The target is a bacterial OmpA-like domain-containing protein.

Target sequence: MNEKETELLDTGKITVRDIKFETAKWNILPESYKVLDEVGTILIQWPELRVEIGGHADARGSDAYNHDLSHKRANSVLEYLTGKFPGISTSQYTAVGYGESQPVAPNTTVEGMAKNRRVEFKVLNTEVLKKEQERRRTLKKGE

Starting minibinder: QLTDEEKGEKLLLAFMEANADNDGESLEAVKEFLEKNSNKEGIEKFLKLFKKLIKKYPKDKQKIYRSVIEEIIKSVQ

Here is the predicted structure of the unmutated complex.
């Protein structure tokens, strides 16, 4: 099983830190297409999912700037995915910018800042994941 | 043509104003600059410039910037 698919099932989200944007802009650099294609390929296997694409920043710059930039970046990711994957649509996927408001590591270290600069693909209807986990558990029992 | 001081200022402003998923490039640029200027005098000049520039930012941001810049300086010594 792909590492990102395992993360999705175990945590209800996929966190990506290697999506590259032009500095201070929201257009996606081509080197990031591979990781986005991998995520899209995983997500289309789950047609019932409702997903929030969350943009996150480290704490440099102003709060307002970070919210605006992260929101625009999350929208660029959504536009890329909807453009490439017919199974991904705005009826089930939304983009939200969180700026620096939801850190997962301290912003006082180089490593912590790097961990906070991320895009999260968060499942909003986790009951779909629970159904699949039960299905796999039943199949493993050999019935 | 930019002097070393002007290059340091530009890099520090980019570090303090830059954010985004690939802003690790601004951190790396500061580190590379400091590697080239890592003697005591170079570090002292850089810190003097940094202390001047940081004052225009809110106190909570100053704490963050200081902590990260100190980490980078330690890493090049």
């Amino acid at each position: 099983m792909n590492e990102k698919e395992t993360e999705l099932l175990d945590t209800g989200k996929i966190t990506v830190r290697d999506i590259k944007f032009e500095t201070a802009k929201w257009n996606i650099l081509p080197e990031s297409y591979k990781v986005l294609d991998e995520v899209g390929t995983i997500l289309i296997q789950w047609p019932e999912l409702r997903v929030e694409i969350g943009g996150h920043a480290d704490a440099r710059g102003s709060d307002a700037y970070n919210h605006d930039l992260s929101h625009k970046r999350a929208n660029s990711v959504l536009e890329y995915l909807t453009g490439k994957f017919p199974g991904i649509s705005t009826s089930q996927y939304t983009a939200v910018g969180y700026g620096e408001s939801q850190p997962v590591a301290p912003n006082t270290t180089v490593e912590g800042m790097a961990k906070n600069r991320r895009v999260e693909f968060k499942v909003l209807n986790t009951e779909v994941l629970k159904k699949e986990q039960e299905r796999r558990r039943t199949l493993k029992k050999g019935e | 043509q930019l002097t070393d001081e002007e290059k340091g200022e530009k890099l520090l402003l980019a570090f303090m104003e830059a954010n985004a998923d690939n802003d690790g490039e601004s951190l790396e640029a500061v580190k590379e600059f400091l590697e080239k200027n890592s003697n005591k005098e170079g570090i002292e000049k850089f810190l003097k410039l940094f202390k001047k520039l940081i004052k225009k930012y809110p106190k909570d941001k100053q704490k963050i910037y200081r902590s990260v810049i100190e980490e980078i300086i330690k890493s090049v010594q």

Every structure and binding outcome here comes from computation, and none has been measured.

Round 1 makes the replacements K61P, I64L and V68I in the binder's helix 4, and the variant is predicted to grip the target far worse. Originally, Lys61 hydrogen-bonds to the target backbone at Ala59 and Gly61 and forms salt bridges with Asp63 and Glu100. Ile64 rests against target Asn107, and Val68 against target Thr108, Thr109 and Met113. The variant cannot be placed reliably. Proline removes the charge and tends to break helices, making it a plausible but unisolated cause. The starting design remains the incumbent, the best so far.

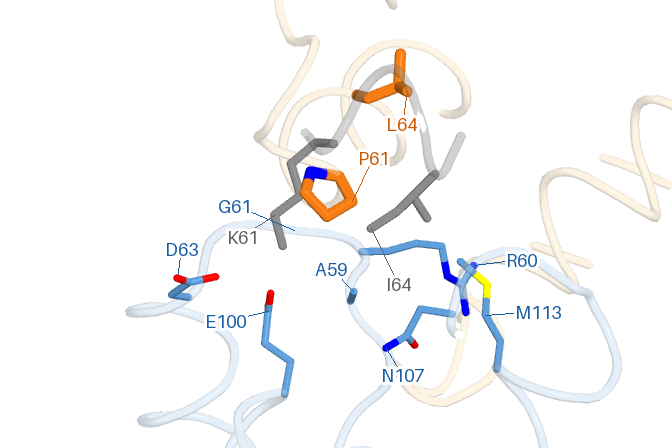
K61P and I64L overlaid on the earlier pose near target Asp63, Glu100 and Asn107, with old side chains gray, new ones orange and target residues blue. Each close-up shows one of several predicted models, with close polar atoms joined by dashes; the description keeps to bonds found in a majority of the models.

Round 2 combines N19Q, in the loop after helix 1, with L27I and K31Q in helix 2. The predicted outcome is a gain of affinity. Leu27 hardly reaches the target, whereas Ile27 lies against target Arg60 and Val110, perhaps because its branching fits better. Gln19 keeps contact with target Tyr65 but gives up hydrogen bonds to target Arg60 and Asn66. Position 31 makes no lasting contact either way. All three replacements pass into the new incumbent.

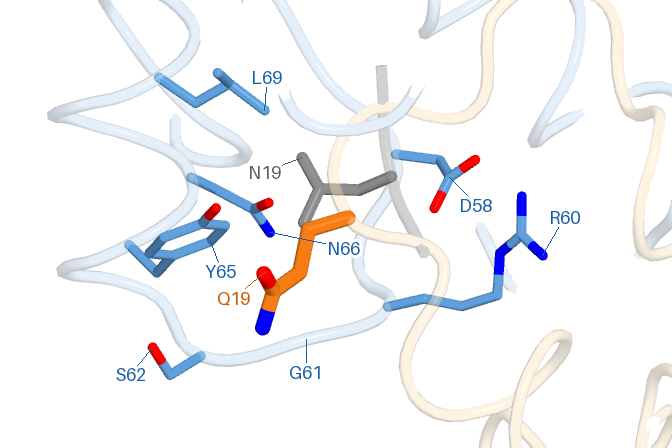
N19Q beside target Arg60, Tyr65 and Asn66.

In round 3, the loop replacement A18G is predicted to help binding. Ala18 leans on target Arg60, while Gly18 only grazes it, so the contacts do not explain the gain. Glycine may let the loop adopt a more suitable shape. Gly18 is carried forward.

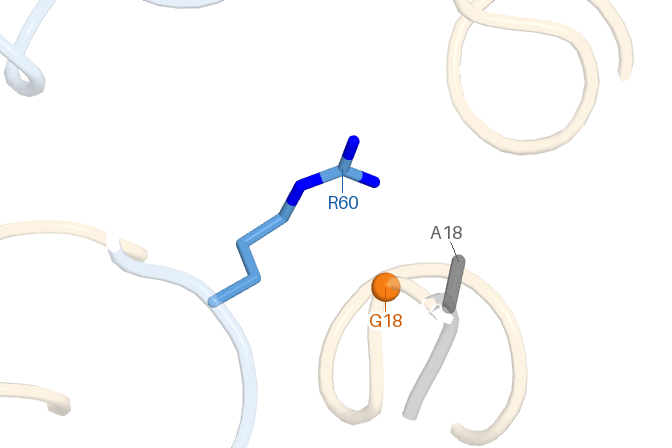
A18G beside target Arg60.

Round 4 pairs M16A in helix 1 with K61Y, and the variant is expected to bind far less tightly than the incumbent. No dependable placement emerges for it. Met16 bonds to target Gly61 backbone to backbone, which alanine could in principle also do. Tyrosine cannot reproduce the salt bridges of Lys61, so that loss is the likelier cause. The incumbent stays.

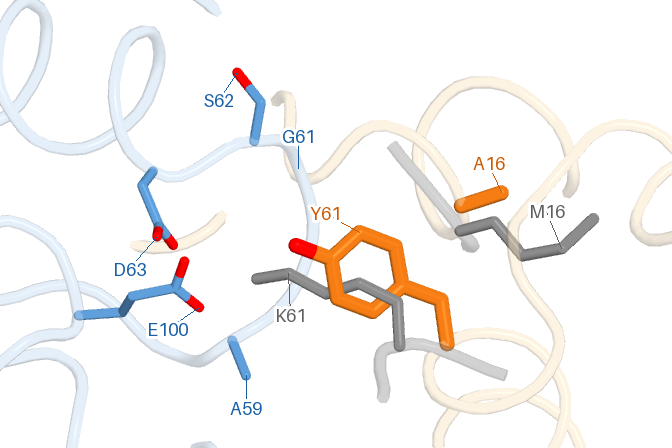
K61Y and M16A near target Gly61, Asp63 and Glu100.

Round 5 compares a variant carrying E17P, Q19N and E71R with the incumbent, and its modelled binding is judged far worse. In helix 4, Arg71 trades glutamate's hold on target Val110 for a hydrogen bond to the Thr108 backbone. Asn19 exchanges contact with target Tyr65 for a backbone bond to target Ala24, and the binder's own Tyr65 loses its bond to target Gly61. Position 17 stays peripheral, although proline could distort helix 1. None of these replacements is kept.

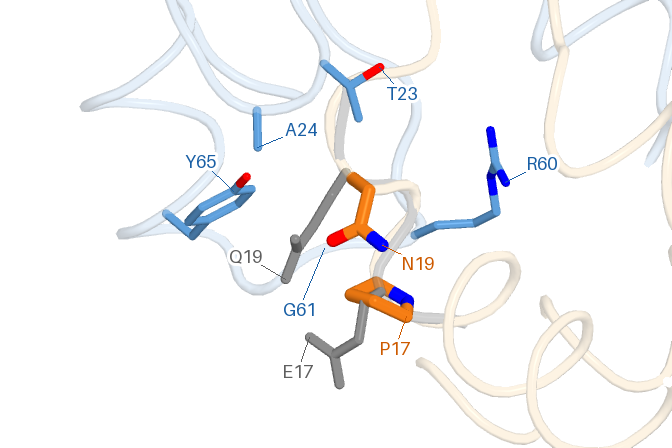
Q19N and E17P near target Ala24, Arg60, Gly61 and Tyr65.

With A20G and I72L in round 6, the binder is predicted to bind more tightly. In the loop, Ala20 touches target Thr23, whereas Gly20 hydrogen-bonds through its backbone to target Arg73. Position 72, in helix 4, only skims target Val110 before and after. This suggests that loop flexibility is responsible, though the pair is not separated. The variant becomes the incumbent, despite bringing binder Asp21 near the like charge of target Asp58.

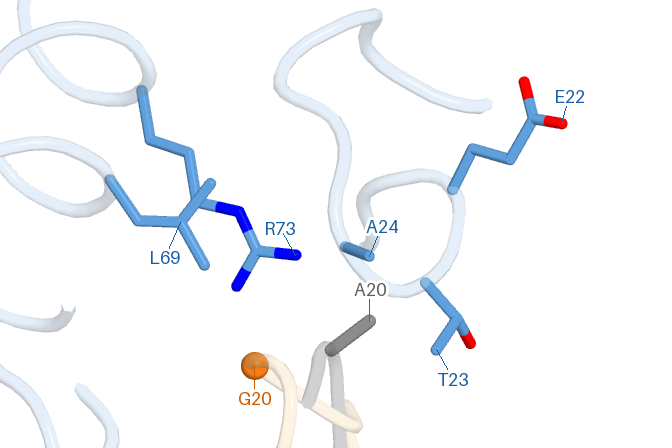
A20G near target Thr23, Ala24 and Arg73.

Round 7 makes S67A in helix 4, and the binder is computed to grip about as well as before. Alanine still lies against target Thr108 but lacks serine's hydrogen bond to that residue's backbone. The bond seems to add little, perhaps because water can substitute. The incumbent keeps Ser67.

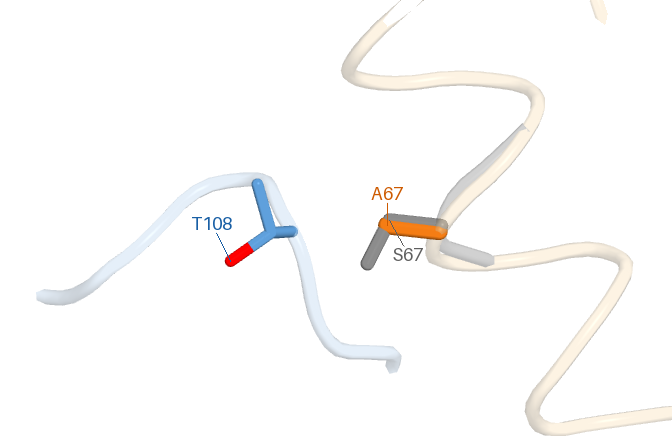
S67A beside target Thr108.

For round 8, with M16V, G20S and I64L, the prediction is a loss of affinity. Val16 preserves the backbone bond to target Gly61. Ser20 settles against target Thr23 and Ala24 without glycine's bond to Arg73, and binder Gln19, whose backbone bonds to target Ala24 in the incumbent, returns to target Tyr65. Leu64 shifts from target Asn107 to Ala59. Either the rearranged loop or the altered helix packing could account for the loss. The incumbent stands.

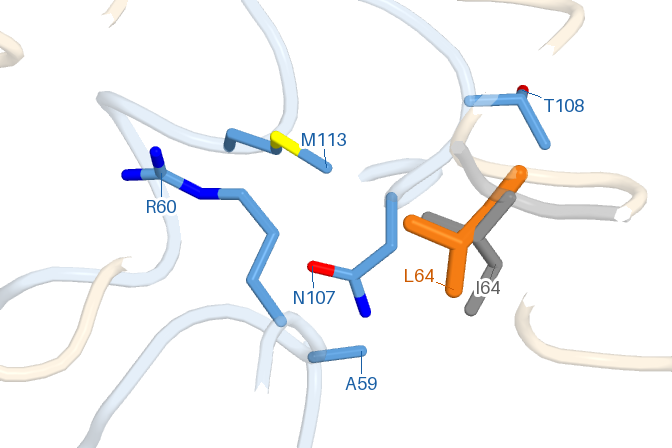
I64L near target Ala59, Asn107 and Met113.

In round 9, S26T, Y65L and E71D together are predicted to hinder binding. Thr26, in helix 2, retains serine's hydrogen bond to target Arg60. Leu65, in helix 4, still touches that arginine but has no hydroxyl to bond to the backbone of target Gly61. Asp71 loses both packing and hydrogen bonding with target Val110, plausibly because it is a carbon shorter than glutamate. The variant is set aside.

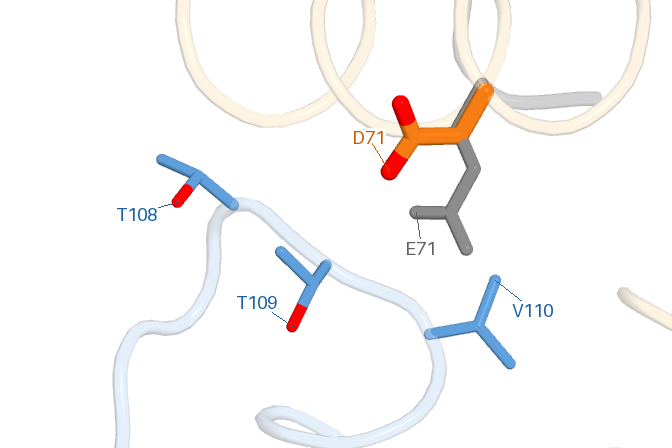
E71D near target Thr108, Thr109 and Val110.

Round 10 changes the loop with Q19M, D21V and N22D, and by prediction this variant may well bind less tightly than the incumbent. Asn22 had nestled against target Lys20 and Phe21, with hydrogen bonds to Phe21 and Arg117. Asp22 instead takes over the salt bridge to target Arg60 from Asp21, while Val21 meets target Leu69 and Arg73. Met19 loses the bond to target Ala24, and binder Gly20 and Asp23 lose their links to target Arg73 and Lys20. The new contacts apparently cannot repay the disrupted network, and the incumbent is retained.

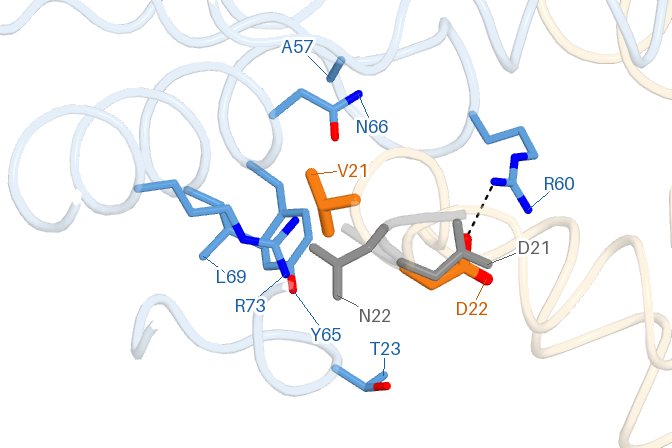
D21V and N22D near target Arg60, Leu69 and Arg73, with the old binder overlaid on the new pose.

Round 11 sets K61L and V68A against the incumbent, and computed binding is far worse. Leucine offers neither the charge nor the side-chain hydrogen bonds with which Lys61 engages target Asp63, Glu100 and the nearby backbone. Ala68 only brushes target Thr108 and Met113, where valine had fitted closely. Both losses may contribute, and neither replacement is kept.

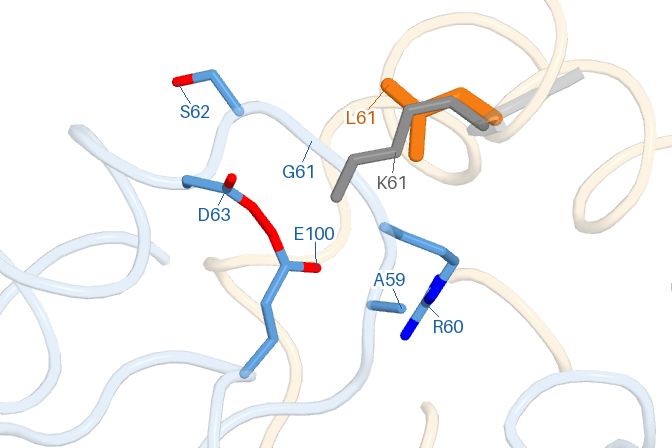
K61L near target Ala59, Gly61, Asp63 and Glu100.

With the loop replacements G20R and D23E in round 12, the modelled binder appears to bind less tightly. Arg20 forfeits the backbone bond to target Arg73 and finds little else. Glu23 touches target Lys20 but no longer forms aspartate's salt bridge, a reminder that conserving charge need not conserve geometry. Binder Leu72 gains contact with target Val110, but the incumbent holds.

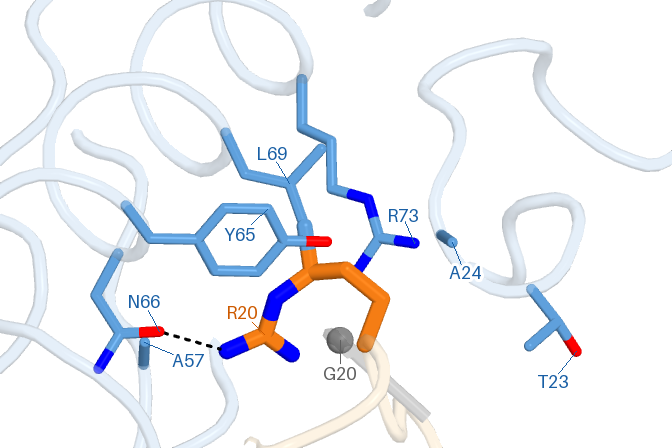
G20R near target Thr23, Ala24 and Arg73.

Round 13 makes E71Q, and the predicted grip is about the same. Glutamine preserves the packing and hydrogen bond at target Val110, and adds contact with target Thr109 and a bond to Glu111. Length and hydrogen bonding therefore seem more important here than negative charge. Glu71 stays in the incumbent.

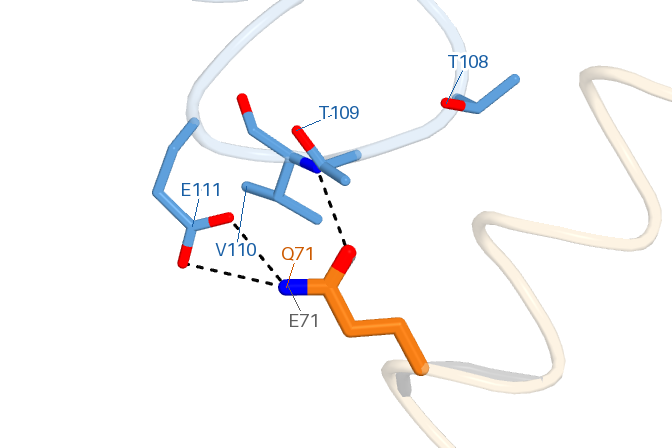
E71Q near target Thr109, Val110 and Glu111.

Round 14 joins F15V in helix 1 with I64E, and the predicted outcome is a large loss of affinity. Phe15 lies against target Arg60 and bonds to it through the backbone, whereas the smaller valine scarcely reaches it. Glu64 still meets target Asn107, but may pay to shed water from its charge, and binder Val68 loses touch with target Thr108. Both replacements are discarded.

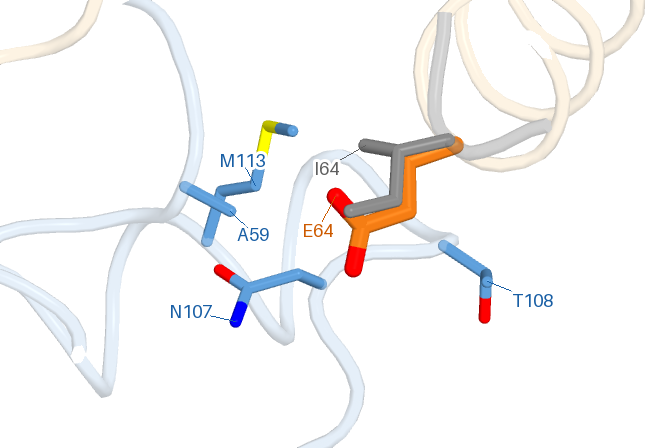
I64E near target Asn107, Thr108 and Met113.

In round 15, E17L with S67L is computed to be neutral for binding. Position 17 remains at the fringe of target Arg60 and Gly61. Leu67, like alanine earlier, keeps contact with target Thr108 without the hydrogen bond, suggesting that this site accepts varied sizes. The incumbent is unchanged.

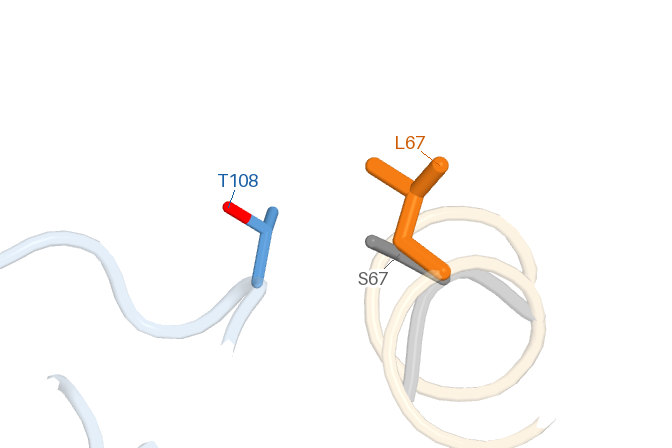
S67L beside target Thr108.

Round 16 introduces I64A and E71K, and the prediction is that this variant may well bind less tightly. Ala64 largely loses isoleucine's contact with target Asn107, probably through lack of reach. Lys71 gives up the hold on target Val110, as arginine and aspartate did. Their shares of the loss cannot be separated, and the incumbent stays.

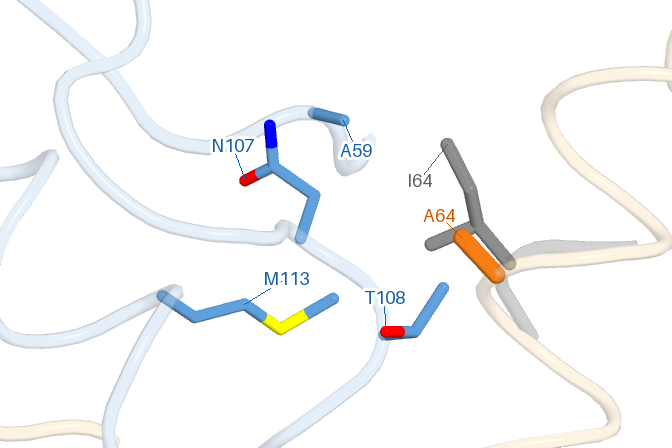
I64A near target Asn107 and Thr108.

Round 17 tests E17K alone, and its modelled binding is judged equivalent. Neither side chain does more than graze target Arg60 and Gly61, which probably explains why reversing the charge matters so little. Binder Gln19 gains contact with target Tyr65 without evident benefit. Glu17 is retained.

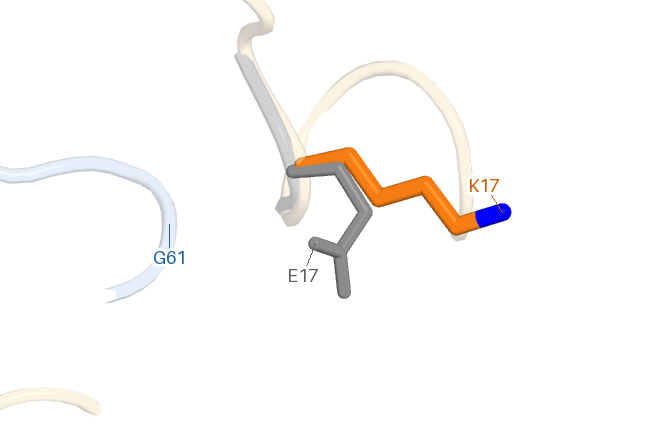
E17K beside target Gly61.

With F15Q and G18S in round 18, the binder is predicted to bind less tightly. Gln15 keeps the backbone bond to target Arg60 but lacks the aromatic ring's packing. Ser18 presses against that arginine, as the less favored alanine did, and binder Val68 loses contact with target Thr108 and Thr109. The missing ring and a stiffer loop could both matter. The variant is not adopted.

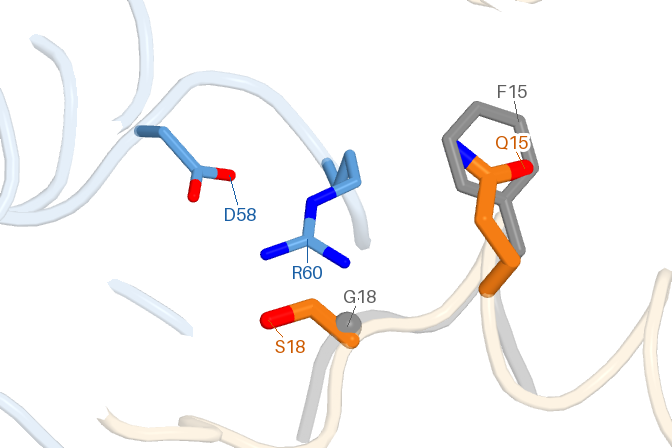
F15Q and G18S near target Asp58 and Arg60.

The best design overall is the incumbent from round 6. It carries A18G, N19Q, A20G, L27I, K31Q and I72L, has a confidently modelled interface, and is predicted to bind far better than the start.

Final sequence: QLTDEEKGEKLLLAFMEGQGDNDGESIEAVQEFLEKNSNKEGIEKFLKLFKKLIKKYPKDKQKIYRSVIEELIKSVQ

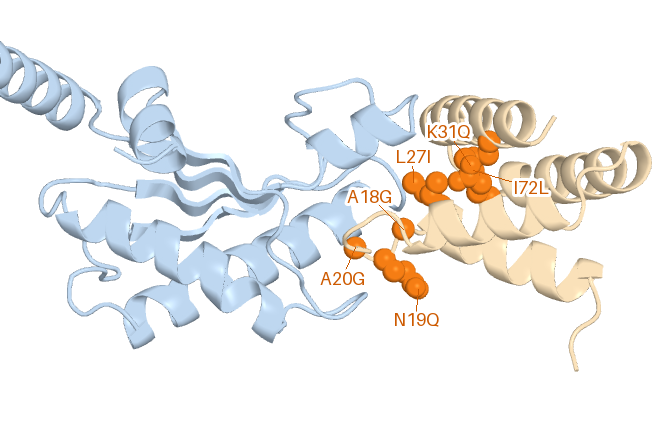
The final complex, with the target pale blue, the binder pale orange and side chains that differ from the start as orange spheres.

The predictions favor a binder that surrounds target Arg60, with aromatic rings at 15 and 65, a hydroxyl at 26, aspartate at 21 and isoleucine at 27. In the binder's loop they favor glycine at 18 and probably 20, with Asn22 and Asp23 engaging target Phe21 and Lys20. Along helix 4 they favor lysine at 61 facing target Asp63 and Glu100, Ile64 and Val68 against the target stretch from Asn107 to Met113, and glutamate or glutamine at 71. Binder positions 17 and 67 tolerate varied side chains.

The predictions disfavor designs that remove Lys61, put proline in a helix, shrink the side chains at 15, 64 or 68, enlarge the loop glycines, or make position 71 shorter or positively charged. These cautions rest mostly on replacements made in combination, so each marks a likely liability whose individual cost is unknown.